# Fitting an antibody Fv to a helix and loop surface of a bacterial ABM domain protein

A surface that mixes small nonpolar side chains with exposed charges poses a chemical problem: a binder must cover the former while accommodating the latter, which are costly to remove from water. On this target, a bacterial ABM domain-containing protein, the site combined helices bearing alanine, leucine and methionine with a proline-containing loop, and included both lysines and acidic residues.

Target sequence: MSQFAIFVTIKLKPGNTDAFRALILENAEAAIRDEEVCQQFQVLNDESDPDTFFFYEVYTDAAGLDKHRETPHYQKYIAASDAMIADRNIQRCTLDAVNLKG

Starting Fv: VH: QVQLVQSGAEVKKPGASVKVSCKASGYTFTDSFIHWVRQAPGQGLEWMGYILPAVGETKYHQNFKDRVTMTRDTSISTAYMELSRLRSDDTAVYYCARQSLGRNSNRALDYWGQGTTVTVSS VL: DIVMSQSPSSLSASVGDRVTITCKSSQSLYYDKDEKNYLAWYQQKPGKSPKLLIYWASTLESGVPDRFSGSGSGTDFTLTISSLQPEDFATYYCQQVYDDYTFGQGTKLEIK

This is the structural model for those sequences.
């Protein structure tokens, strides 16, 4: 059974890196803590461009992403961060495998 | 209506601290940054820094970073700016201002508090 | 820090005059990913808080009269008032909102 994943690329407007990081880390932590359907939420920052972030999010199915977007923590994140974002791309994926240590 | 209402005028001695409050109403306080800007008598505007109330993240201008602390209390929609080790040249009007909202925010300061006069004298 | 320089520091003009105020930044304020110039203009009257006039270098804030206009890109910007009115005598500030939000030193516009 394949889970649903998304890969998100965020390009920020200048000067927002620290504030955006604080917002997305709070959202990601709340998603894992509070949402049964959210299986992974990895937050990455491009080493060569601090204004670029990537998220790797895994849900039990595509409806799980819809549920995530209805949560209070997502709504708080999007309301405060929308003004910081210059470009956003979302790649929807079927998760073919999970390879973790242990 | 969006309003930013600041605390009243303060008179301080050199070496003291001052804490100015800024109460926001008419919008969701956690949606945008609150900036602090000061203006000495007869001088221009000087950006001091900002706070993002949603998470408490701050950025301070280099000139203030070791003397300023910006905080907030989201339960009463209030931002605070505290400046320590006051000198006579800290005498100024201190403003809070909201960074504009919207999908394509322009980052400009669209609403300003009325200003708080802080006088530092021996 | 991005340094903002305004000129002139002051000027005198009459009602009906066309005036131009310039602002230069030490670094480009143009962001290629959204194609915006992160420059704002403010008006401040004595004893009052500043009022936003223009953002993104050339876009008027809601409620600002269309005699105000902004132009420029990159490092060089201009505020123009096409026909001065009595209420336009004030001090004008540019501000870069690209990174560390610094202001120009201001331009005082006085009645002749």
């Amino acid at each position: 059974m394949s889970q649903f994943a998304i890969f998100v690329t965020i390009k920020l407007k200048p000067g927002n890196t620290d504030a955006f990081r604080a917002l997305i880390l709070e959202n990601a932590e709340a998603a894992i803590r509070d949402e049964e359907v959210c299986q992974q939420f990895q937050v990455l920052n491009d080493e060569s461009d601090p204004d670029t972030f990537f998220f790797y999010e895994v849900y039990t199915d595509a409806a799980g992403l819809d549920k995530h977007r209805e949560t209070p923590h997502y709504q708080k994140y999007i309301a405060a961060s929308d003004a910081m974002i210059a470009d956003r791309n979302i790649q929807r994926c079927t998760l073919d495998a999970v390879n973790l240590k242990g | 209506q969006v309003q930013l209402v600041q605390s009243g005028a303060e008179v301080k001695k050199p070496g003291a601290s001052v804490k100015v409050s800024c109460k926001a109403s008419g919008y969701t306080f956690t949606d945008s940054f609150i900036h602090w800007v000061r203006q000495a008598p007869g001088q221009g505007l000087e950006w001091m820094g900002y706070i993002l109330p949603a998470v408490g993240e701050t950025k301070y201008h280099q000139n203030f970073k070791d003397r300023v602390t910006m905080t907030r209390d989201t339960s009463i929609s209030t931002a605070y700016m505290e400046l320590s080790r006051l000198r006579s040249d800290d005498t100024a009007v201190y403003y809070c201002a909201r960074q504009s909202l919207g999908r394509n925010s322009n980052r400009a300061l669209d609403y300003w508090g009325q200003g708080t006069t802080v006088t530092v004298s021996s | 820090d991005i340094v903002m320089s305004q000129s002139p520091s002051s000027l005198s003009a009459s009602v009906g005059d066309r005036v131009t105020i310039t602002c230069k930044s030490s670094q480009s304020l143009y962001y290629d990913k959204d194609e915006k110039n992160y420059l704002a203009w403010y008006q401040q009257k004595p004893g009052k808080s500043p009022k936003l006039l223009i953002y993104w270098a050339s876009t008027l804030e809601s409620g600002v009269p269309d005699r105000f206009s902004g132009s420029g890109s990159g490092t060089d910007f201009t505020l123009t008032i096409s026909s001065l009115q009595p209420e336009d005598f004030a001090t004008y500030y540019c501000q870069q909102v690209y990174d560390d939000y610094t202001f120009g030193q201001g331009t005082k516009l006085e009645i002749k």

Residues were numbered sequentially along each chain, not by an antibody scheme; binder residues carry VH or VL. All structures and effects on binding came from computational models of the complex, and none was measured.

In the starting model, VH CDR-H1 and CDR-H2 faced the target helices, while CDR-H3 and the VL loops gathered around target K13 and P14. Each trial was built on, and compared with, the best design so far, termed the template.

## Trial 1

VH L52K, VH V55T and VL D34L were together strongly disfavored by the calculation. In the template, VH L52 and V55 lay against target L23, with VH V55 also reaching A22, whereas VL D34 only grazed the target. The variant had no reliable placement, plausibly because charged and polar groups made a poor cover for this nonpolar patch.

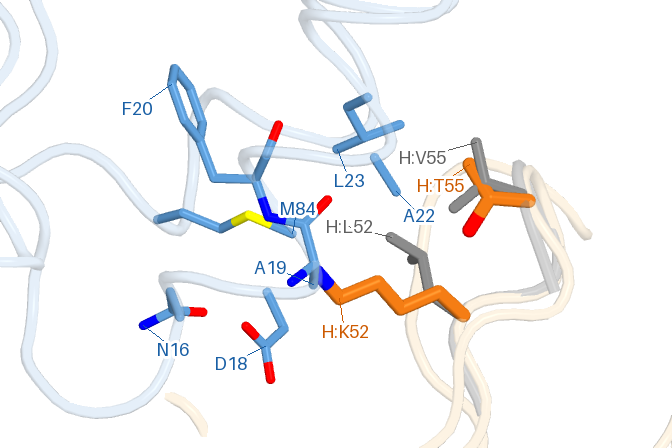
VH L52K and V55T overlaid on the template pose near target A19, A22 and L23, with old side chains gray, new ones orange and target residues blue. Throughout, dashed lines are the polar contacts of just the one model drawn; the text goes by what most predictions agree on, which may be fewer bonds.

## Trial 2

VH D31V with VH F33I gave a much poorer predicted binder. VH F33 had rested on target A19 and M84, while VH D31 skirted target A79 and A80. No dependable complex emerged. Isoleucine may have lacked the reach of the ring, although the mutations were not separated.

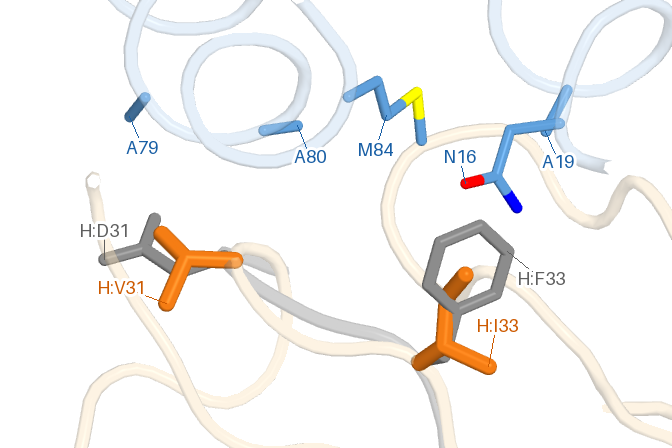
VH F33I and D31V with target A19, A79, A80 and M84.

## Trial 3

The pair VH A54S and VH R103P was computed to be highly unfavorable. The backbone of VH A54 had hydrogen-bonded to target K76, and VH R103 had brushed target D82 and A83. These modest contacts did not explain why the variant could not be placed with confidence.

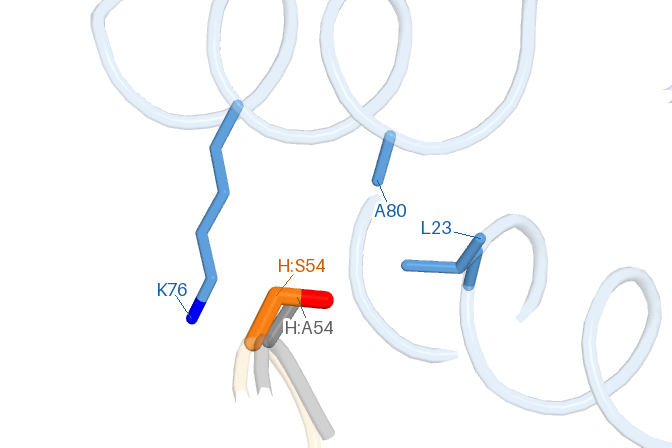
VH A54S with target L23, K76 and A80.

## Trial 4

With VH F33Y, VH L52F and VL D99G, the Fv was expected to be a far weaker binder. VH F33 and L52 had covered target A19, M84 and L23, while VL D99 scarcely met target G15. The new orientation was uncertain; an added hydroxyl and a bulkier ring may have fitted the nonpolar surface badly.

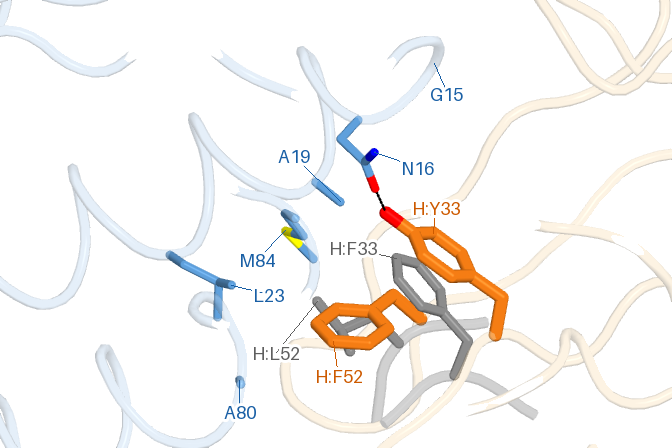
VH F33Y and L52F near target A19, L23 and M84.

## Trial 5

VH A54S, R103P and R107N together were computed to be about neutral, and the template was retained. VH S54 kept the backbone hydrogen bond to target K76, and VH P103 made no persistent contact. VH N107 preserved the hydrogen bond to the target P14 backbone but lost arginine's packing on K13 and P14. Elsewhere, VH L101 gained target A80 and A83, and VH E57 no longer lay charge to charge with target D18. Since only VH R107N distinguished this variant from trial 3, it apparently offset the other mutations.

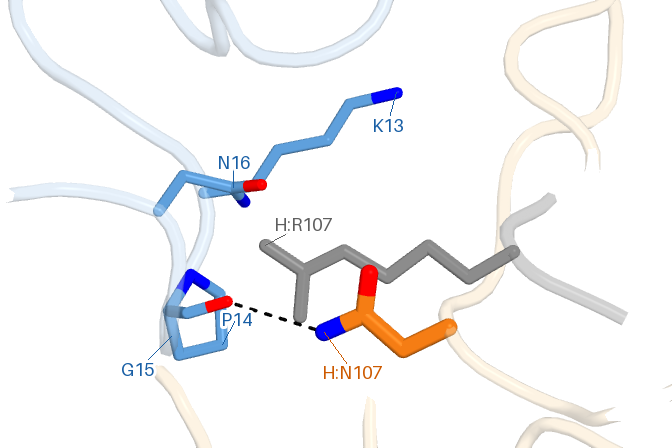
VH R107N beside target K13, P14, G15 and N16.

## Trial 6

The calculation heavily disfavored VH D31L, VH S105R and VL Y31I in combination. VL Y31 had lain along target L12, K13 and P14 and hydrogen-bonded to the L12 backbone. VH S105 had bonded through its backbone to target K13 and touched A83, while VH D31 was peripheral. No credible pose remained, perhaps reflecting loss of the tyrosine or the arrival of arginine near a target lysine.

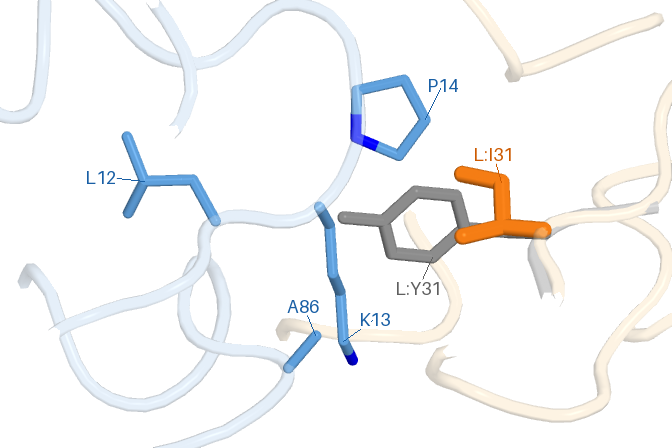
VL Y31I overlaid on the template pose, with target L12, K13, P14 and A86.

## Trial 7

A far poorer predicted binder resulted from VH S105V with VL Y38D. Both original residues had contacted target K13, and the variant found no well-defined position. Although aspartate could in principle pair with lysine, it offered little of tyrosine's packing surface, which may have contributed.

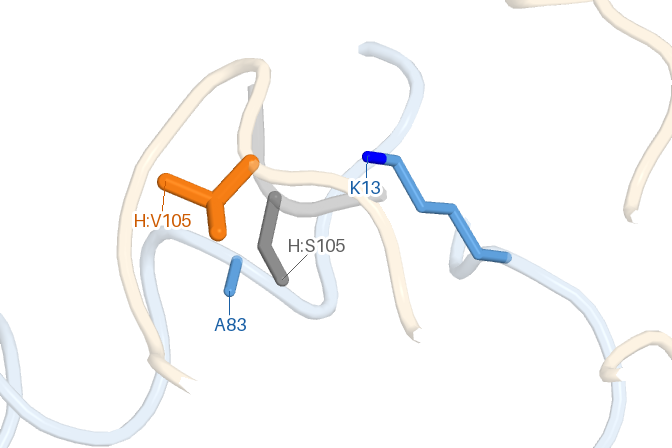
VH S105V overlaid on the template pose near target K13 and A83.

## Trial 8

VH N104D, VH S105Y and VL Y31V left predicted binding essentially unchanged and were not adopted. VH D104 lost a marginal contact with target K13, VL V31 held none of the tyrosine's loop contacts, and VH Y105 lay on target A79 instead of K13 and A83. The Fv had taken a different pose, so the result did not show that the old contacts were dispensable in the original one.

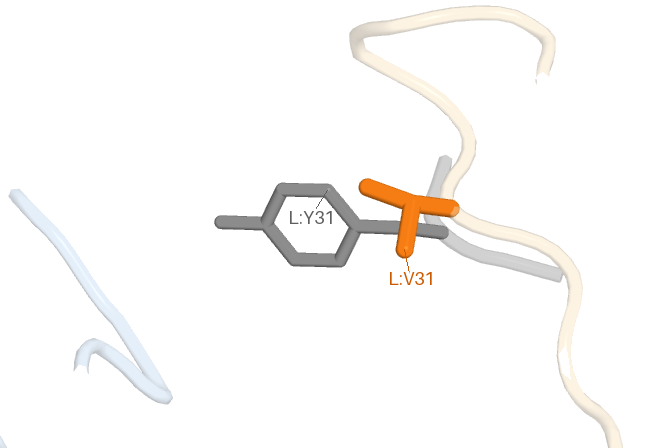
VL Y31V, with the old binder overlaid on the new pose and no target residue near enough to be drawn.

## Trial 9

Combining VH V55Y, N104D and R107Y was computed to be very unfavorable. VH V55 had fitted against target A22 and L23, VH R107 had held the K13 and P14 loop, and VH N104 had just reached K13. Crowding of the helix by VH Y55 was one possible cause, but there was no trustworthy pose to confirm it.

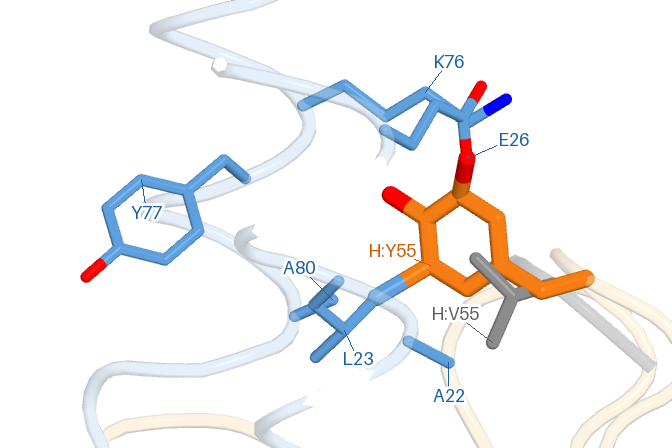
VH V55Y among target A22, L23, E26 and K76.

## Trial 10

VH E57F alone was favored by the calculation and entered the template. The glutamate had contacted target D18 and A19, placing its negative charge near that of D18. Phenylalanine kept both contacts and extended to target A22, so the gain probably combined relief of repulsion with broader nonpolar coverage.

Packing also appeared between VH A54 and target K76, VH V55 and target E26, and VH L101 and target A80. In exchange, VH S105 lost its contacts, and VL Y31 its hydrogen bond to target L12.

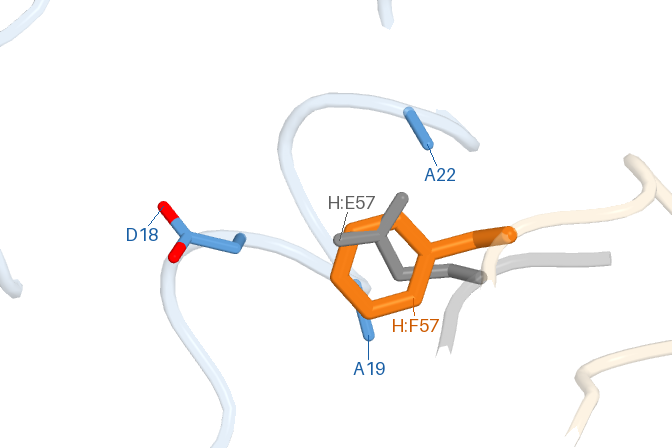
VH E57F with target D18, A19 and A22.

## Trial 11

VH D31F with VH V55R was expected to give a much weaker binder than the new template. VH D31 had scarcely reached target A79, whereas VH V55 had sat against target L23 and E26. Despite the possibility of an arginine pairing with E26, no reliable complex formed in the model. A long, charged residue may have been ill suited to covering target L23.

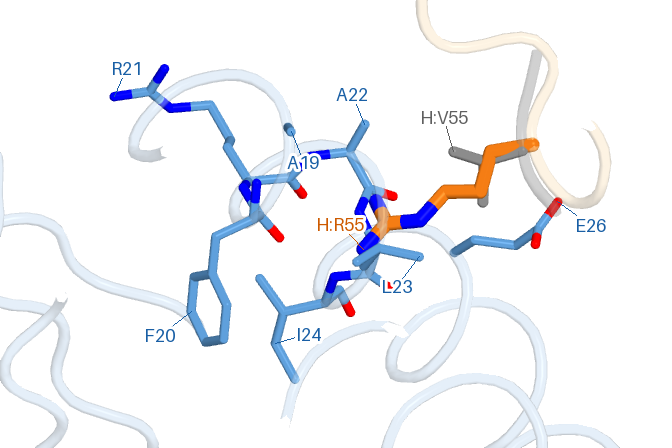
VH V55R overlaid on the template pose near target A22, L23 and E26.

## Trial 12

VH A54N and VH F57W were jointly computed to be strongly unfavorable. VH A54 had abutted target K76, and VH F57 had spanned target D18, A19 and A22. Both replacements were larger, suggesting limited room against the helices, but the uncertain pose left either one a possible cause.

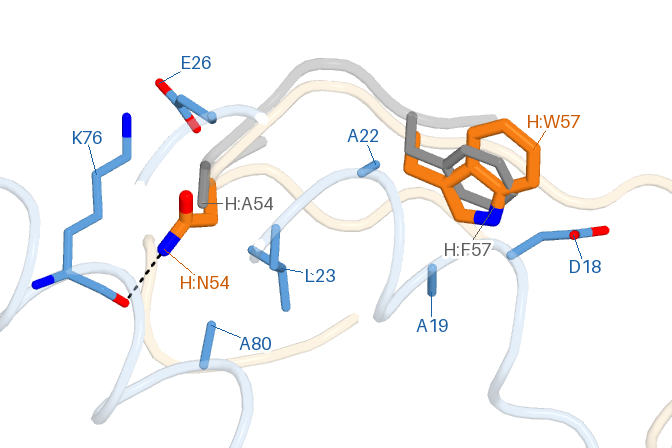
VH A54N and F57W with target D18, A19, A22 and K76.

## Trial 13

VH R107F with VL E35K produced a better predicted binder, and both mutations were carried forward. VH F107 exchanged arginine's hydrogen bond to the target P14 backbone for packing against K13 and N16. VL position 35 made no lasting contact before or after. VL Y31 regained its bond to target L12, VL Y38 met target P14, and VH L101 reached target M84.

A neutral ring can lie along a lysine's methylene groups without bringing another positive charge near it. This made VH R107F the likelier contributor, although it was not tested alone.

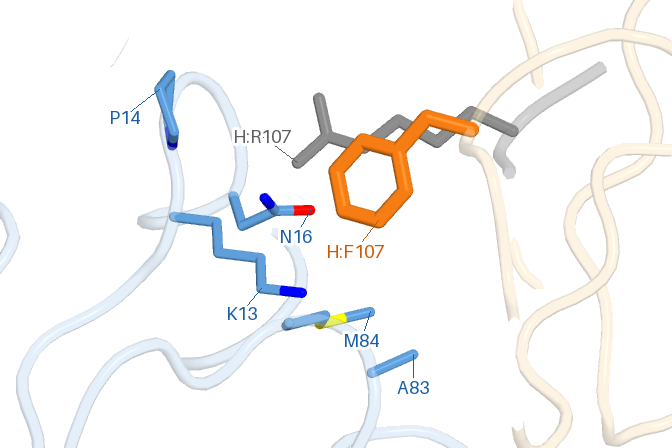
VH R107F with target K13, P14 and N16.

## Trial 14

The single mutation VH F33V was disfavored by the calculation. Valine did not maintain the ring's contacts with target A19 and M84, and VH L101 also lost M84. Nonpolar character alone thus seemed insufficient: this position apparently needed the size and shape to bridge the helices.

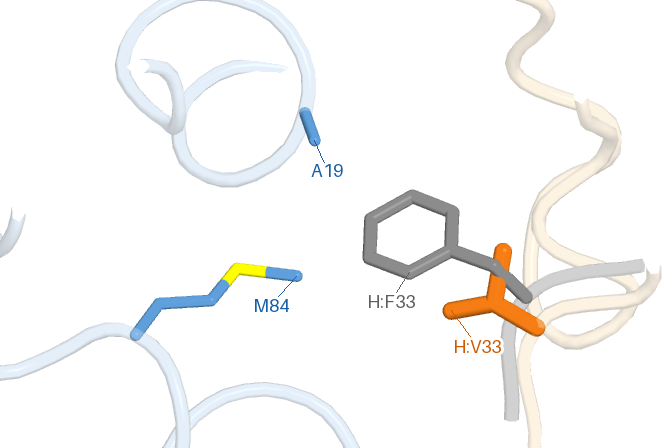
VH F33V with target A19 and M84.

## Trial 15

VL Y31L and VL D34R made the Fv a far poorer predicted binder. VL Y31 had bonded to the target L12 backbone and lain against K13 and P14, while VL D34 only skimmed K13. The variant had no convincing placement. Leucine could not supply the hydroxyl's hydrogen bond, and arginine may have been repelled by target K13.

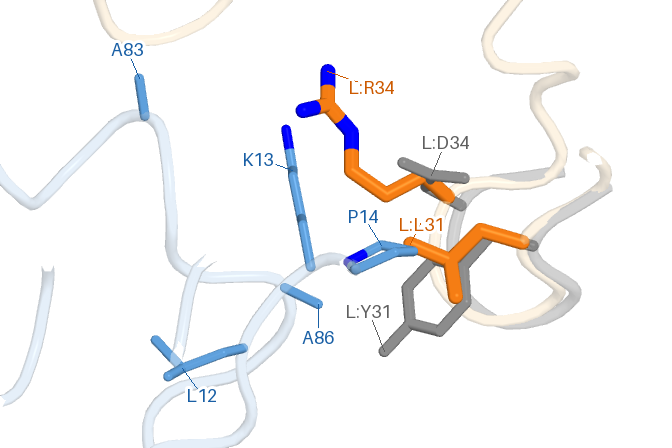
VL Y31L and D34R overlaid on the template pose near target L12, K13 and P14.

## Trial 16

VH D31L was neither favored nor disfavored appreciably by the calculation, so aspartate was kept. Leucine turned a glancing approach to target A79 and A80 into packing, but VH A54 ceased to pack against target K76. The gain and loss may have cancelled.

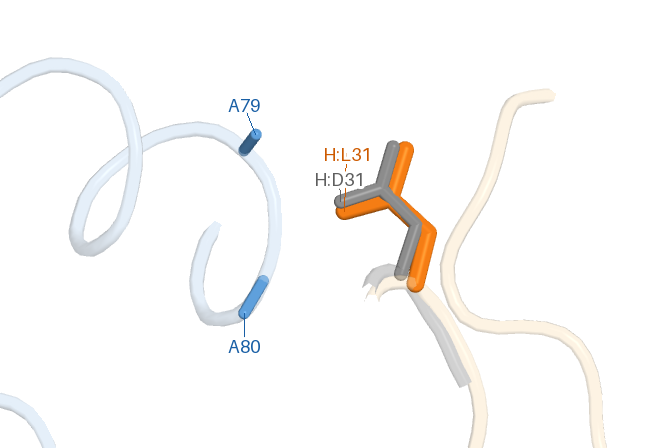
VH D31L beside target A79 and A80.

## Trial 17

With VL D32S, K33L and T59D, the Fv was expected to be a stronger binder, and it became the template. VL K33 had placed its positive charge near target K11; leucine instead nestled against K11 and A86. VL positions 32 and 59 had no stable target contact in either form. Replacing repulsion with packing was the simplest explanation, though the mutations' separate shares remained unknown.

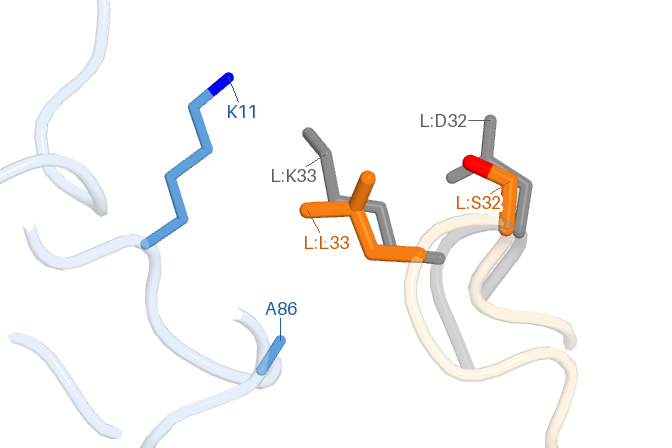
VL K33L and D32S with target K11 and A86.

## Trial 18

VH F57V was computed to be unfavorable, and phenylalanine stayed. Valine still touched target D18 and A19 but fell short of A22. VH L52 gained target A19, while VH A54 lost its packing on target K76. Because both side chains were uncharged, the comparison suggested that phenylalanine contributed through its reach as well as its neutrality.

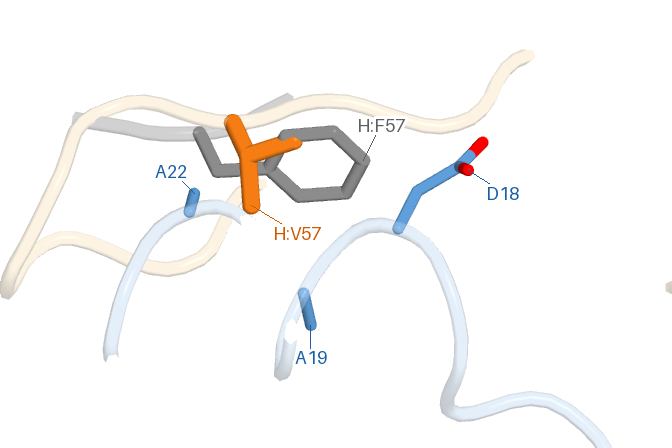
VH F57V with target D18, A19 and A22.

## The resulting design and the preferences of the site

The best design was that of trial 17, a far better predicted binder than the starting Fv, with a confidently modelled interface. It carried VH E57F and R107F, together with VL D32S, K33L, E35K and T59D.

Final Fv: VH: QVQLVQSGAEVKKPGASVKVSCKASGYTFTDSFIHWVRQAPGQGLEWMGYILPAVGFTKYHQNFKDRVTMTRDTSISTAYMELSRLRSDDTAVYYCARQSLGRNSNFALDYWGQGTTVTVSS VL: DIVMSQSPSSLSASVGDRVTITCKSSQSLYYSLDKKNYLAWYQQKPGKSPKLLIYWASDLESGVPDRFSGSGSGTDFTLTISSLQPEDFATYYCQQVYDDYTFGQGTKLEIK

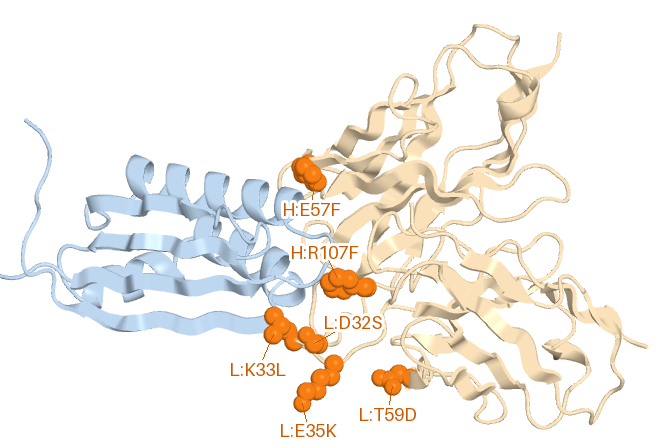
The whole final complex, with the target pale blue, the binder pale orange and side chains that differ from the start as orange spheres.

On the target helices, the predictions favored a closely fitted nonpolar face: phenylalanine at VH 33 over A19 and M84, and at VH 57 over D18, A19 and A22, with valine inferior at both. Aliphatic VH L52 and V55 covered target L23, small VH A54 sat against target K76, and VH L101 covered target A80, A83 and M84.

Around the target loop and strands, they favored designs with uncharged packing residues: VH F107 on K13 and N16, VL L33 on K11 and A86, and VL Y31 bonded to the L12 backbone, with VL Y38 and Y98 against P14.

Polar or bulkier residues at VH 52 and 55, and aliphatic replacements of VL Y31, never appeared in an improved design, though they were tried only alongside other mutations. The predictions argued most clearly for keeping the bridging phenylalanines at full size and for avoiding like charges beside target D18 and K11.